Mutations in a nanobody designed against an HNH nuclease domain-containing protein

The target is an HNH nuclease domain-containing protein from Eubacteriales.

Target sequence, possibly one domain of the protein: MEAEFNYDLEGSTSTILETERIVKIRKPNKKIGDNLKLLYGYRCQICGQLIGEEFGSHIVEAHHIDYFVSSLNNDASNQLIVCPNHHSIIHDTNPVFDRRRLLYIYKNGLEQKLILNQHLYKARR

Starting nanobody, numbered sequentially along the chain: QVQLVETGGGLVQAGGSLRLSCAASGNTSGIVRLGWYRQAPGKQRELVAAIYLLGTIYYADSVQGRFTISRDNAKNAVYLQMNSLTPEDTAVYFCNAQKIDLEDLLDEEEYWGQGTQVTVSS

Structure prediction before any mutation:
């Protein structure tokens, strides 16, 4: 069962002296997938849906686009934020991700564009 | 850096309403979430409501249906409309911003306002 992600205030911090009006906390070494979830507001990049909102929950997963590079999880260009439904569809149907057009191509010829994209850039070839 | 300044706190009778405002200034590029936390005496600070860059909104269960978060992107401001207040809502309310480095997505920074007191009398 996928647990809901929320950013935690705990971690490495730097604090401004108590007499200052600004309090800053920095969290170095956060996983790129966690920051991508924040960037997309926990919405699926494929369908734009926010799953679990009625229950006070946000359910998305960081999906690695290319399987053979999954050990390089700190590469944002190889990750998408997807809902569990689309994550399962991708795993079940094994579509090809076209880096030139930023879309999935399924074996039946269906092409599926991303509804949301703030971090992927089109390849030149 | 980002500076956050809250206004709108005060004393109100149970059943009443207050509207909190928070203005963000400085280098606001990369802010992905703006929100409100609260902390009652002797309690841990808790997230009350948040609004994300792409429009997602979160409410804590205890305020769902009574509080409304909104923002004005032109003014870099976020608002919390608090209706049907109860003494259990009494707390210091803090504005919060989460900012990520859009170039590499590895670093997150979190900014806090000074807080504004909300007191709900019975």
């Amino acid at each position: 069962m996928e647990a809901e992600f929320n950013y935690d205030l705990e971690g490495s911090t730097s604090t401004i002296l108590e007499t200052e009006r600004i309090v800053k906390i920095r969290k170095p070494n956060k996983k790129i997938g966690d920051n991508l979830k924040l960037l997309y507001g926990y919405r699926c990049q494929i369908c734009g849906q926010l799953i679990g909102e009625e229950f006070g929950s946000h359910i998305v997963e960081a999906h690695h686009i290319d399987y053979f590079v999954s050990s390089l999880n700190n590469d944002a260009s190889n990750q998408l934020i997807v809902c569990p439904n689309h994550h399962s569809i991708i795993h079940d149907t094994n579509p090809v991700f076209d880096r030139r057009r930023l879309l999935y191509i399924y074996k039946n010829g269906l092409e599926q564009k991303l509804i949301l994209n703030q971090h992927l850039y089109k390849a030149r070839r | 850096q980002v500076q956050l300044v809250e206004t709108g706190g005060g004393l109100v009778q149970a059943g009443g309403s207050l509207r909190l405002s928070c203005a963000a200034s400085g280098n606001t590029s990369g802010i992905v979430r703006l929100g409100w936390y609260r902390q009652a005496p002797g309690k841990q600070r808790e997230l009350v409501a948040a609004i994300y860059l792409l429009g997602t909104i979160y409410y804590a269960d205890s305020v769902q249906g009574r509080f409304t978060i909104s923002r004005d992107n032109a003014k870099n401001a976020v608002y919390l409309q608090m209706n049907s207040l109860t003494p259990e809502d009494t707390a210091v309310y803090f504005c919060n911003a989460q900012k990520i480095d859009l170039e590499d997505l590895l670093d997150e920074e979190e900014y806090w306002g000074q807080g504004t007191q909300v007191t709900v009398s019975s």

Every structure and outcome here is a computed prediction, and none rests on a binding measurement.

The first mutant is p.Tyr52Glu + p.Ile100Glu. In the starting binder, Tyr52 of CDR2 lies against target Gly41 and Tyr42, and Ile100 of CDR3 against target Asn35. The mutant ranks far lower than the start and cannot be placed reliably on the target. Charged carboxylates probably suit these uncharged contacts poorly, though either mutation could be responsible.

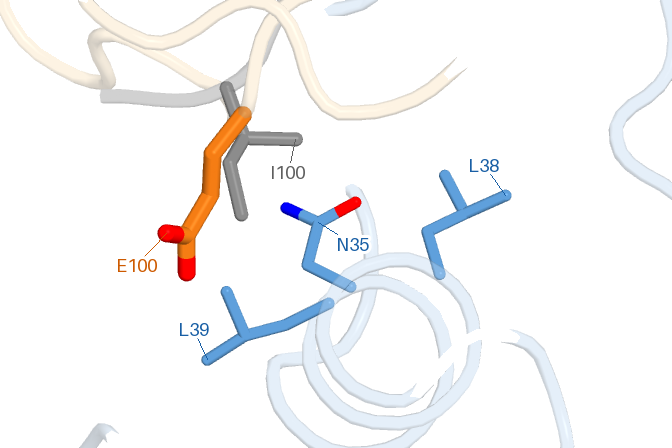
The p.Ile100Glu mutation is overlaid on the starting pose, with the old side chain gray, the new one orange, and target Asn35, Leu38 and Leu39 blue. Here and below, any dashes link polar atoms that lie close in one sampled model; the description keeps to bonds found in a majority of the models.

On its own, p.Ile100Phe replaces the isoleucine resting on target Asn35. It comes out far behind the start in the prediction, with no dependable binding pose. Phenylalanine is still hydrophobic, so the likely trouble is fitting a large, rigid ring against the target helix.

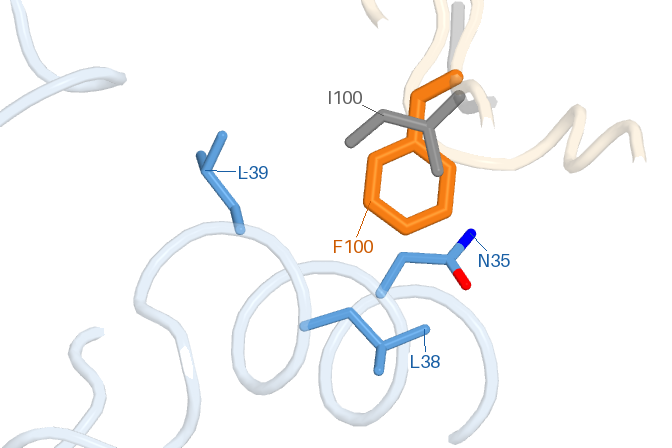
The p.Ile100Phe mutation is shown with target Asn35, Leu38 and Leu39.

In p.Thr56His + p.Tyr111Trp, the original CDR2 threonine hydrogen-bonds to target Arg43 and the Gly41 backbone, and packs against Gly41 and Leu50. The CDR3 tyrosine only grazes target Ile22. This mutant ranks about level with the start, which is retained. His56 keeps only the contact with target Leu50, and Trp111 finds no lasting partner, suggesting that the threonine's hydrogen bonds are dispensable here.

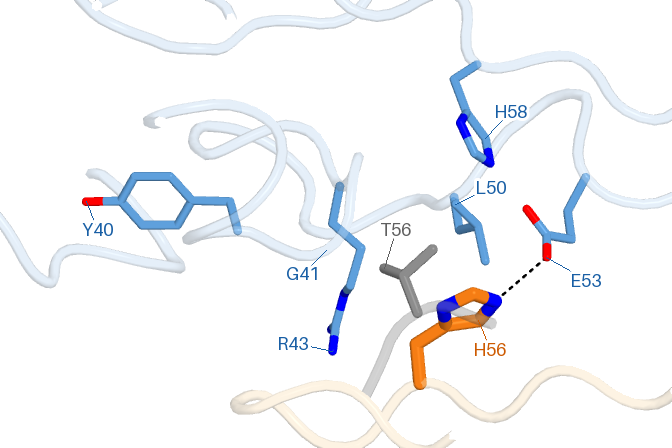
Target Gly41, Arg43 and Leu50 appear around p.Thr56His.

The mutant p.Ile57Ser + p.Tyr58His + p.Tyr111Thr changes peripheral binder residues: Ile57 brushes target Glu53, Tyr58 has no regular contact, and Tyr111 brushes target Ile22. It underperforms the start in silico, and its placement is uncertain. Such faint contacts do not explain the loss.

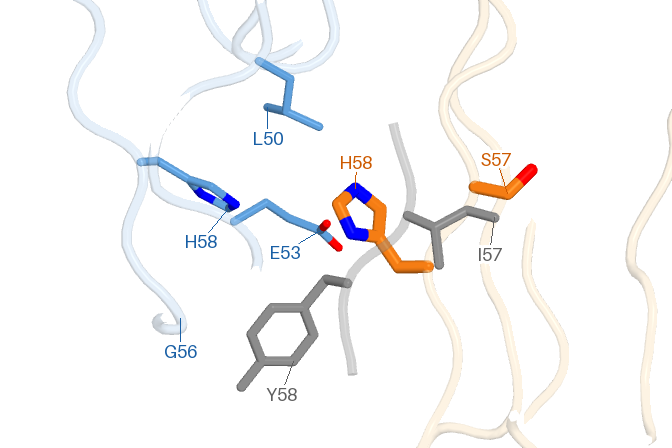
Both p.Tyr58His and p.Ile57Ser are drawn with target Leu50, Glu53 and His58.

With p.Arg33Val + p.Glu108Arg, the binder exchanges a CDR1 arginine that has no consistent contact and a CDR3 glutamate that lightly meets target Ile25, Asn35 and Leu38. The mutant scores above the start and becomes the best design so far. The binder shifts on the target, bringing Arg108 against target Leu38 and Val33 just within reach of it. Arginine's long aliphatic stem may cover that leucine better, but the effects of the two mutations cannot be separated.

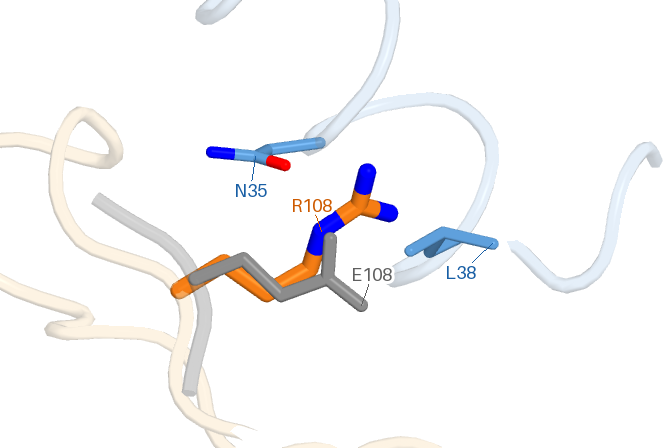
The p.Glu108Arg mutation appears beside target Asn35 and Leu38, with the earlier binder overlaid on the new pose.

Built on that design, p.Leu106Phe enlarges a CDR3 residue lying against target Ile32. The ranking hardly moves, so leucine stays. Phe106 keeps the contact and adds a backbone hydrogen bond to target Asn35, while binder Val33 settles against target Leu38. Either hydrophobic side chain seems adequate at 106.

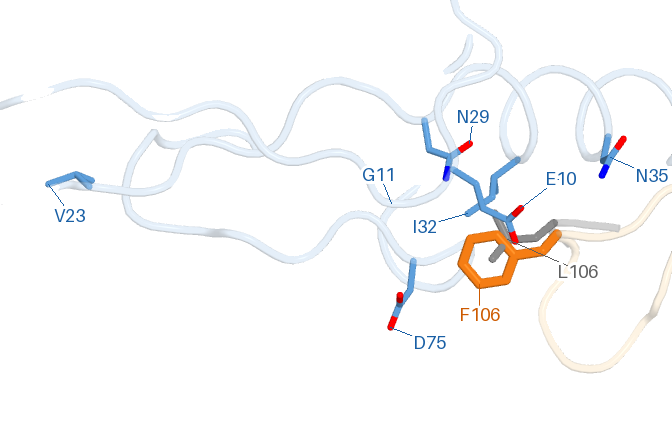
Target Asn29, Ile32 and Asn35 are shown near p.Leu106Phe.

In p.Val32Thr + p.Ile100Gly + p.Asp107Asn, the outgoing CDR1 valine covers target Leu38 and Leu39, the isoleucine now meets target Asn35 and Leu38, and the aspartate skims Asn35. The mutant is expected to be a much weaker binder than the best design so far, and no reliable pose emerges. A hydroxyl at 32 and the missing side chain at 100 plausibly strip nonpolar cover from the target helix. Glycine may also loosen CDR3.

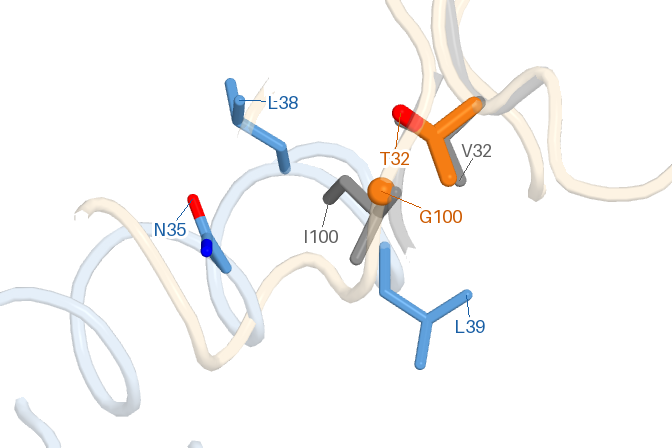
Overlaid on the earlier pose, p.Val32Thr and p.Ile100Gly appear with target Asn35, Leu38 and Leu39.

Next comes p.Leu54Ala + p.Thr56Pro + p.Asp107Glu. Leu54 of CDR2 contacts target Tyr40 and Gln118, Thr56 hydrogen-bonds to target Gly41 and Arg43 and meets Leu50, and Asp107 grazes target Asn35. The combination ranks lower than the best design so far. Ala54 keeps target Tyr40 and gains a backbone hydrogen bond to Arg43, but loses Gln118. Pro56 rests on target Gly41 and Leu50 without hydrogen bonds, and Glu107 remains marginal. Since histidine at 56 gives up those bonds without evident cost, proline's constrained backbone or alanine's smaller surface is a likelier cause.

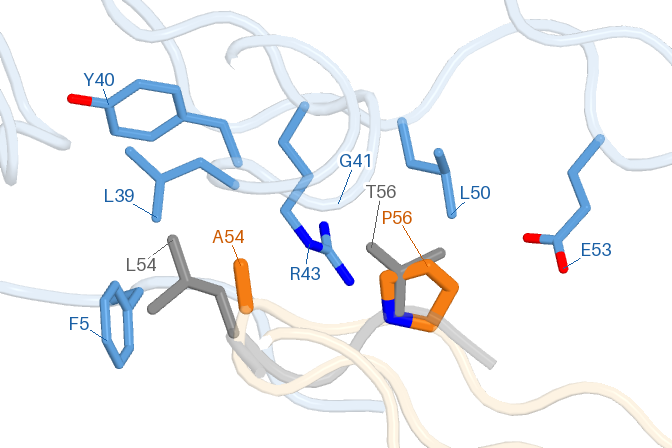
Target Tyr40, Gly41, Arg43 and Leu50 accompany p.Thr56Pro and p.Leu54Ala.

The mutant p.Thr56Asn + p.Ile100Val + p.Asp104Thr replaces the same hydrogen-bonding threonine, the isoleucine on target Asn35 and Leu38, and a CDR3 aspartate that brushes target Ile32. It comes out ahead in the prediction, and all three mutations are carried forward. Asn56 retains the bond to the target Gly41 backbone and the contact with Leu50. Val100 meets only target Asn35, Thr104 skims target Ile32 and Ala76, and binder Leu105 leaves target His119. The contacts offer no clear explanation, though removing a charge beside nonpolar residues may help.

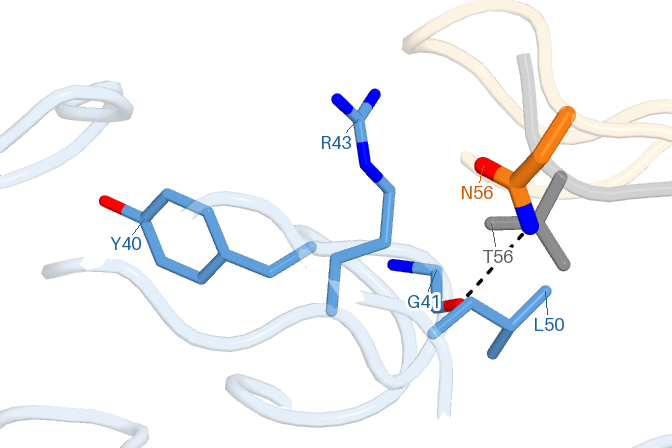
The p.Thr56Asn mutation is drawn with target Gly41, Arg43 and Leu50.

The single mutation p.Tyr58Lys replaces a CDR2 ring that now lies against target Glu53. It scores on a par with the best design so far and is not kept. Lys58 preserves the contact and adds a salt bridge to that glutamate. The attraction may do little more than repay the cost of taking both charges partly out of water.

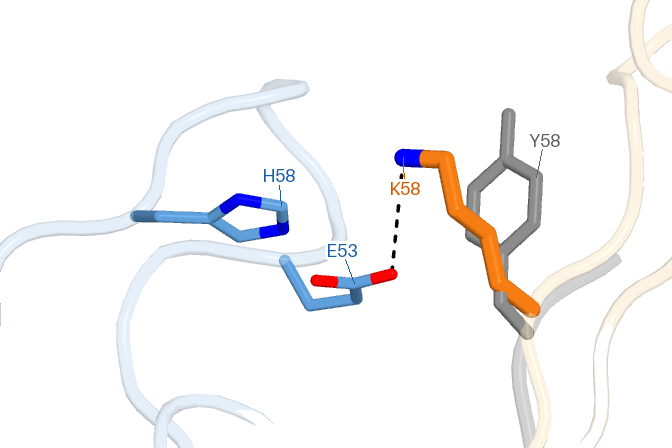
Target Glu53 and His58 are shown beside the binder's p.Tyr58Lys.

With p.Leu54Val, the binder shortens a side chain that touches target Tyr40, Leu116 and Gln118. This mutant outperforms the best design so far in silico and takes its place. Val54 keeps only target Tyr40 among those partners and forms a backbone hydrogen bond to target Arg43, while binder Val33 and Gln98 close onto target Leu38. The compact, branched side chain probably lets the nanobody seat better. Alanine makes the same bond in a lower-ranking combination, so that bond alone is no guarantee.

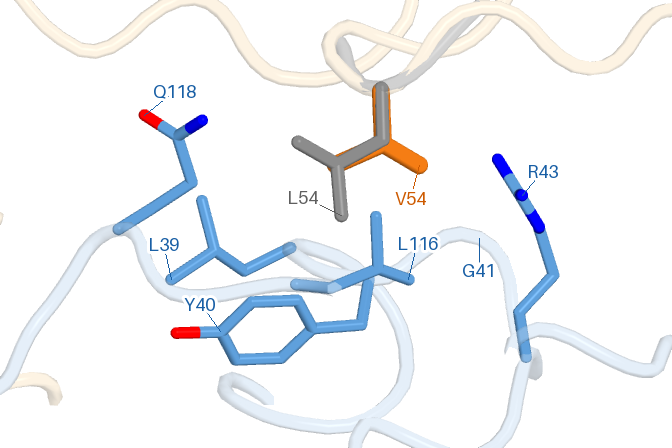
The p.Leu54Val mutation appears with target Tyr40, Arg43, Leu116 and Gln118, the earlier binder overlaid on the new pose.

In p.Asn56Val + p.Leu106Gly + p.Tyr111Phe, the existing asparagine bonds to the target Gly41 backbone and now leans on Arg43, the leucine covers target Ile32, and the tyrosine has no stable partner. The mutant scores far below the best design so far. Val56 touches target Gly41 and Arg43 without a hydrogen bond, Gly106 only skims target Ile32 and Asn35, and Phe111 stays unengaged. Binder Tyr58, Gln98 and Leu105 also lose target Glu53, Leu38 and Ile32, respectively. Uncovering Ile32 and making CDR3 more flexible are plausible causes, although Val56 may contribute.

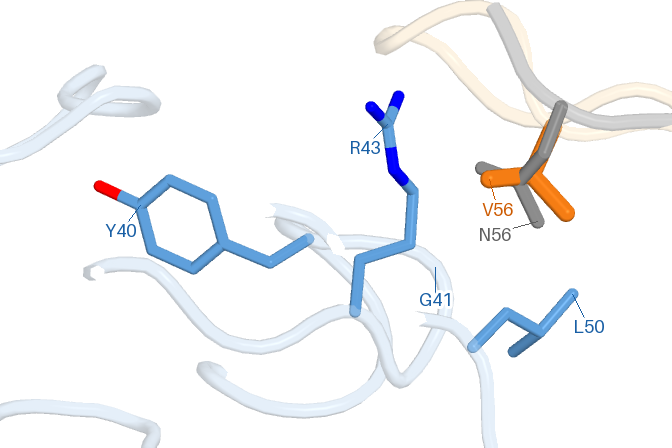
Target Tyr40, Gly41, Arg43 and Leu50 surround p.Asn56Val.

The mutation p.Ile57Thr alters a CDR2 residue that at this stage has no persistent target contact. The prediction is essentially unchanged, and isoleucine remains. Thr57 just reaches target Glu53, while binder Gln98 slips off target Leu38. Position 57 appears to contribute little directly.

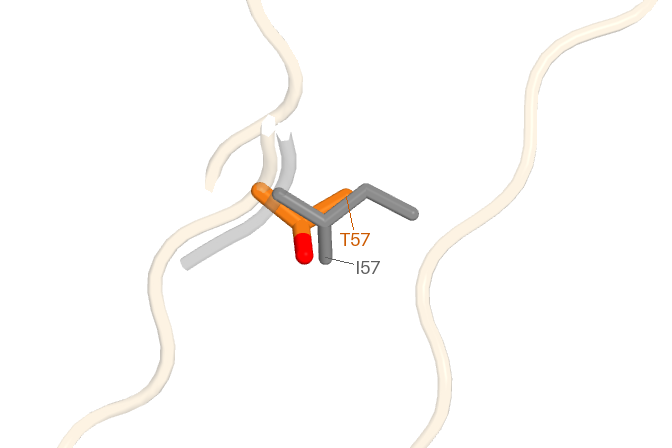
The p.Ile57Thr mutation is shown with no target residue near enough to draw.

The mutant p.Tyr52Lys + p.Val54Ala + p.Arg108His changes the ring on target Gly41 and Tyr42, the valine engaging target Tyr40 and Arg43, and the arginine on target Leu38. It falls far behind the best design so far in the prediction and has no trustworthy pose. Disturbing three packing contacts at once is probably too much. Both mutants that put a charge at binder position 52 fare badly, but neither isolates that change.

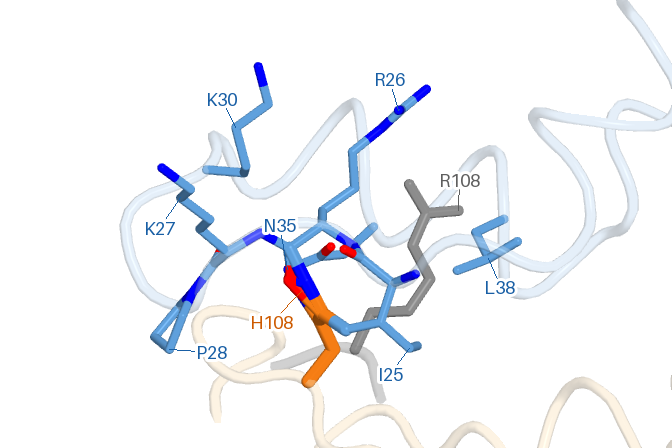
The p.Arg108His mutation appears with target Ile25, Asn35 and Leu38.

At the base of CDR3, p.Gln98Ile replaces a glutamine lying against target Leu38. The mutant ranks alongside the best design so far and is not adopted. Ile98 makes the same contact, and binder Asn56 adds packing against target Gly41. Greater hydrophobicity may add little because other binder residues already cover that leucine.

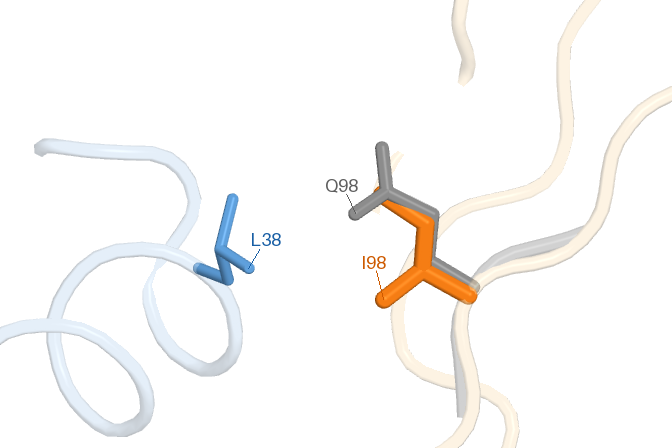
Target Leu38 is drawn beside p.Gln98Ile.

In p.Tyr58Lys + p.Glu109Asp, the tyrosine being replaced rests on target Glu53, and the CDR3 glutamate has no regular partner. Predicted binding is about the same, so neither mutation is kept. Lys58 again forms a salt bridge with target Glu53, Asp109 stays unengaged, and binder Leu105 loses target Ile32. Once more, the charge pair brings no evident benefit.

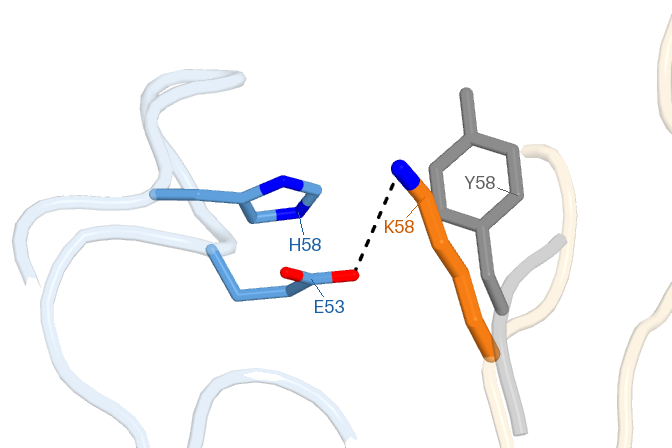
The binder's p.Tyr58Lys is drawn with target Glu53 and His58.

The pair p.Val54Asp + p.Leu105Ile spans two loops. Val54 engages target Tyr40 and Arg43, while Leu105 of CDR3 nestles among target Ile32, Asn35, Leu36 and Ala76, with a backbone hydrogen bond to Asn35. The mutant greatly underperforms the best design so far in silico, and its position on the target is unresolved. A carboxylate against target Tyr40 may be costly to bury, and isoleucine, branching nearer the backbone, may fit the leucine's site poorly.

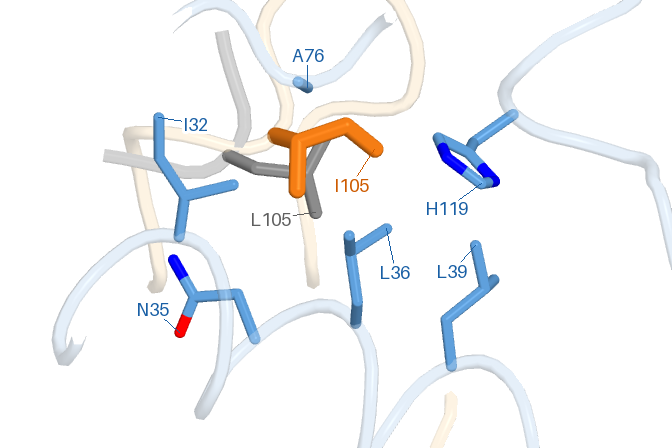
Target Ile32, Asn35, Leu36 and Ala76 surround p.Leu105Ile.

With p.Asn56Lys + p.Tyr58His, the binder replaces the asparagine at target Gly41 and Arg43 and the tyrosine on target Glu53. The mutant ranks far lower than the best design so far and yields no convincing pose. Lys56 may be repelled by target Arg43, although p.Tyr58His also occurs in an earlier lower-ranking mutant and could share the blame.

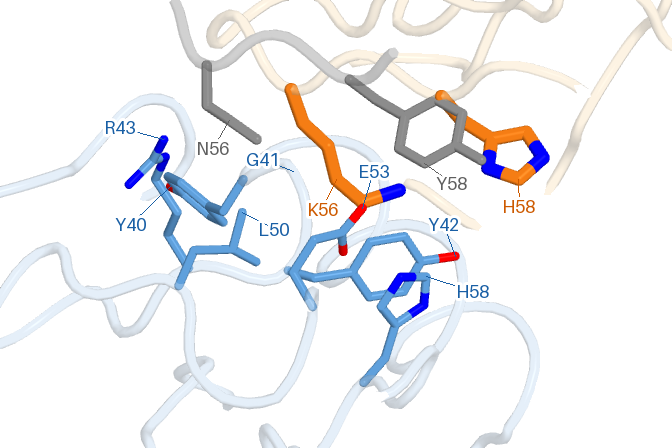
Both p.Asn56Lys and p.Tyr58His appear with target Gly41, Arg43, Leu50 and Glu53.

The best design overall is p.Arg33Val + p.Leu54Val + p.Thr56Asn + p.Ile100Val + p.Asp104Thr + p.Glu108Arg. It ranks far higher than the start, and its interface is predicted with moderate confidence.

Final sequence: QVQLVETGGGLVQAGGSLRLSCAASGNTSGIVVLGWYRQAPGKQRELVAAIYLVGNIYYADSVQGRFTISRDNAKNAVYLQMNSLTPEDTAVYFCNAQKVDLETLLDREEYWGQGTQVTVSS

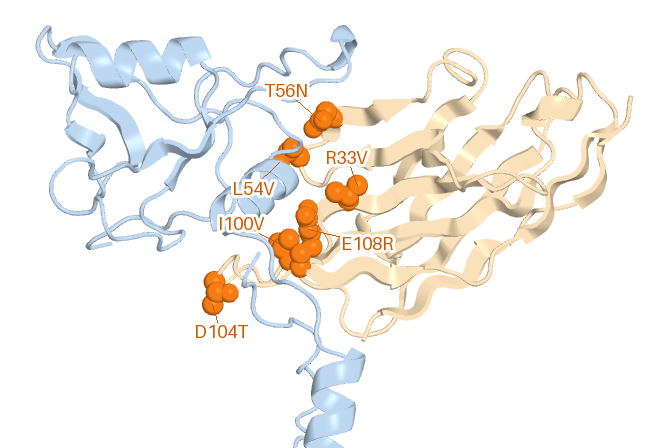
The whole final complex shows the target in pale blue and the binder in pale orange, with side chains that differ from the start as orange spheres.

The predictions favor a binder that covers the target helix from Ile32 to Leu39 with nonpolar side chains of fitting size. On the binder, that means Leu105 among target Ile32, Asn35, Leu36 and Ala76, leucine or phenylalanine at 106 over target Ile32, and valine or isoleucine at 100 against target Asn35. Binder Val32, Val33, Arg108 and glutamine or isoleucine at 98 gather around target Leu38, while binder Val32 and Leu102 cover target Leu39.

Along target Tyr40 to Arg43, the favored CDR2 has tyrosine at 52, a compact valine at 54 and a neutral polar residue such as asparagine at 56. Of the retained mutations, only p.Leu54Val is shown to help by itself. Binder positions 57, 58 and 109 accept some substitutions, but a salt bridge to target Glu53 offers no predicted gain.

The clearest thing to avoid is a bulky ring at binder position 100. On the less certain evidence of combined mutations, the predictions also disfavor charges at 52, 54, 56 or 100, glycine at 100 or 106, proline at 56 and histidine at 58.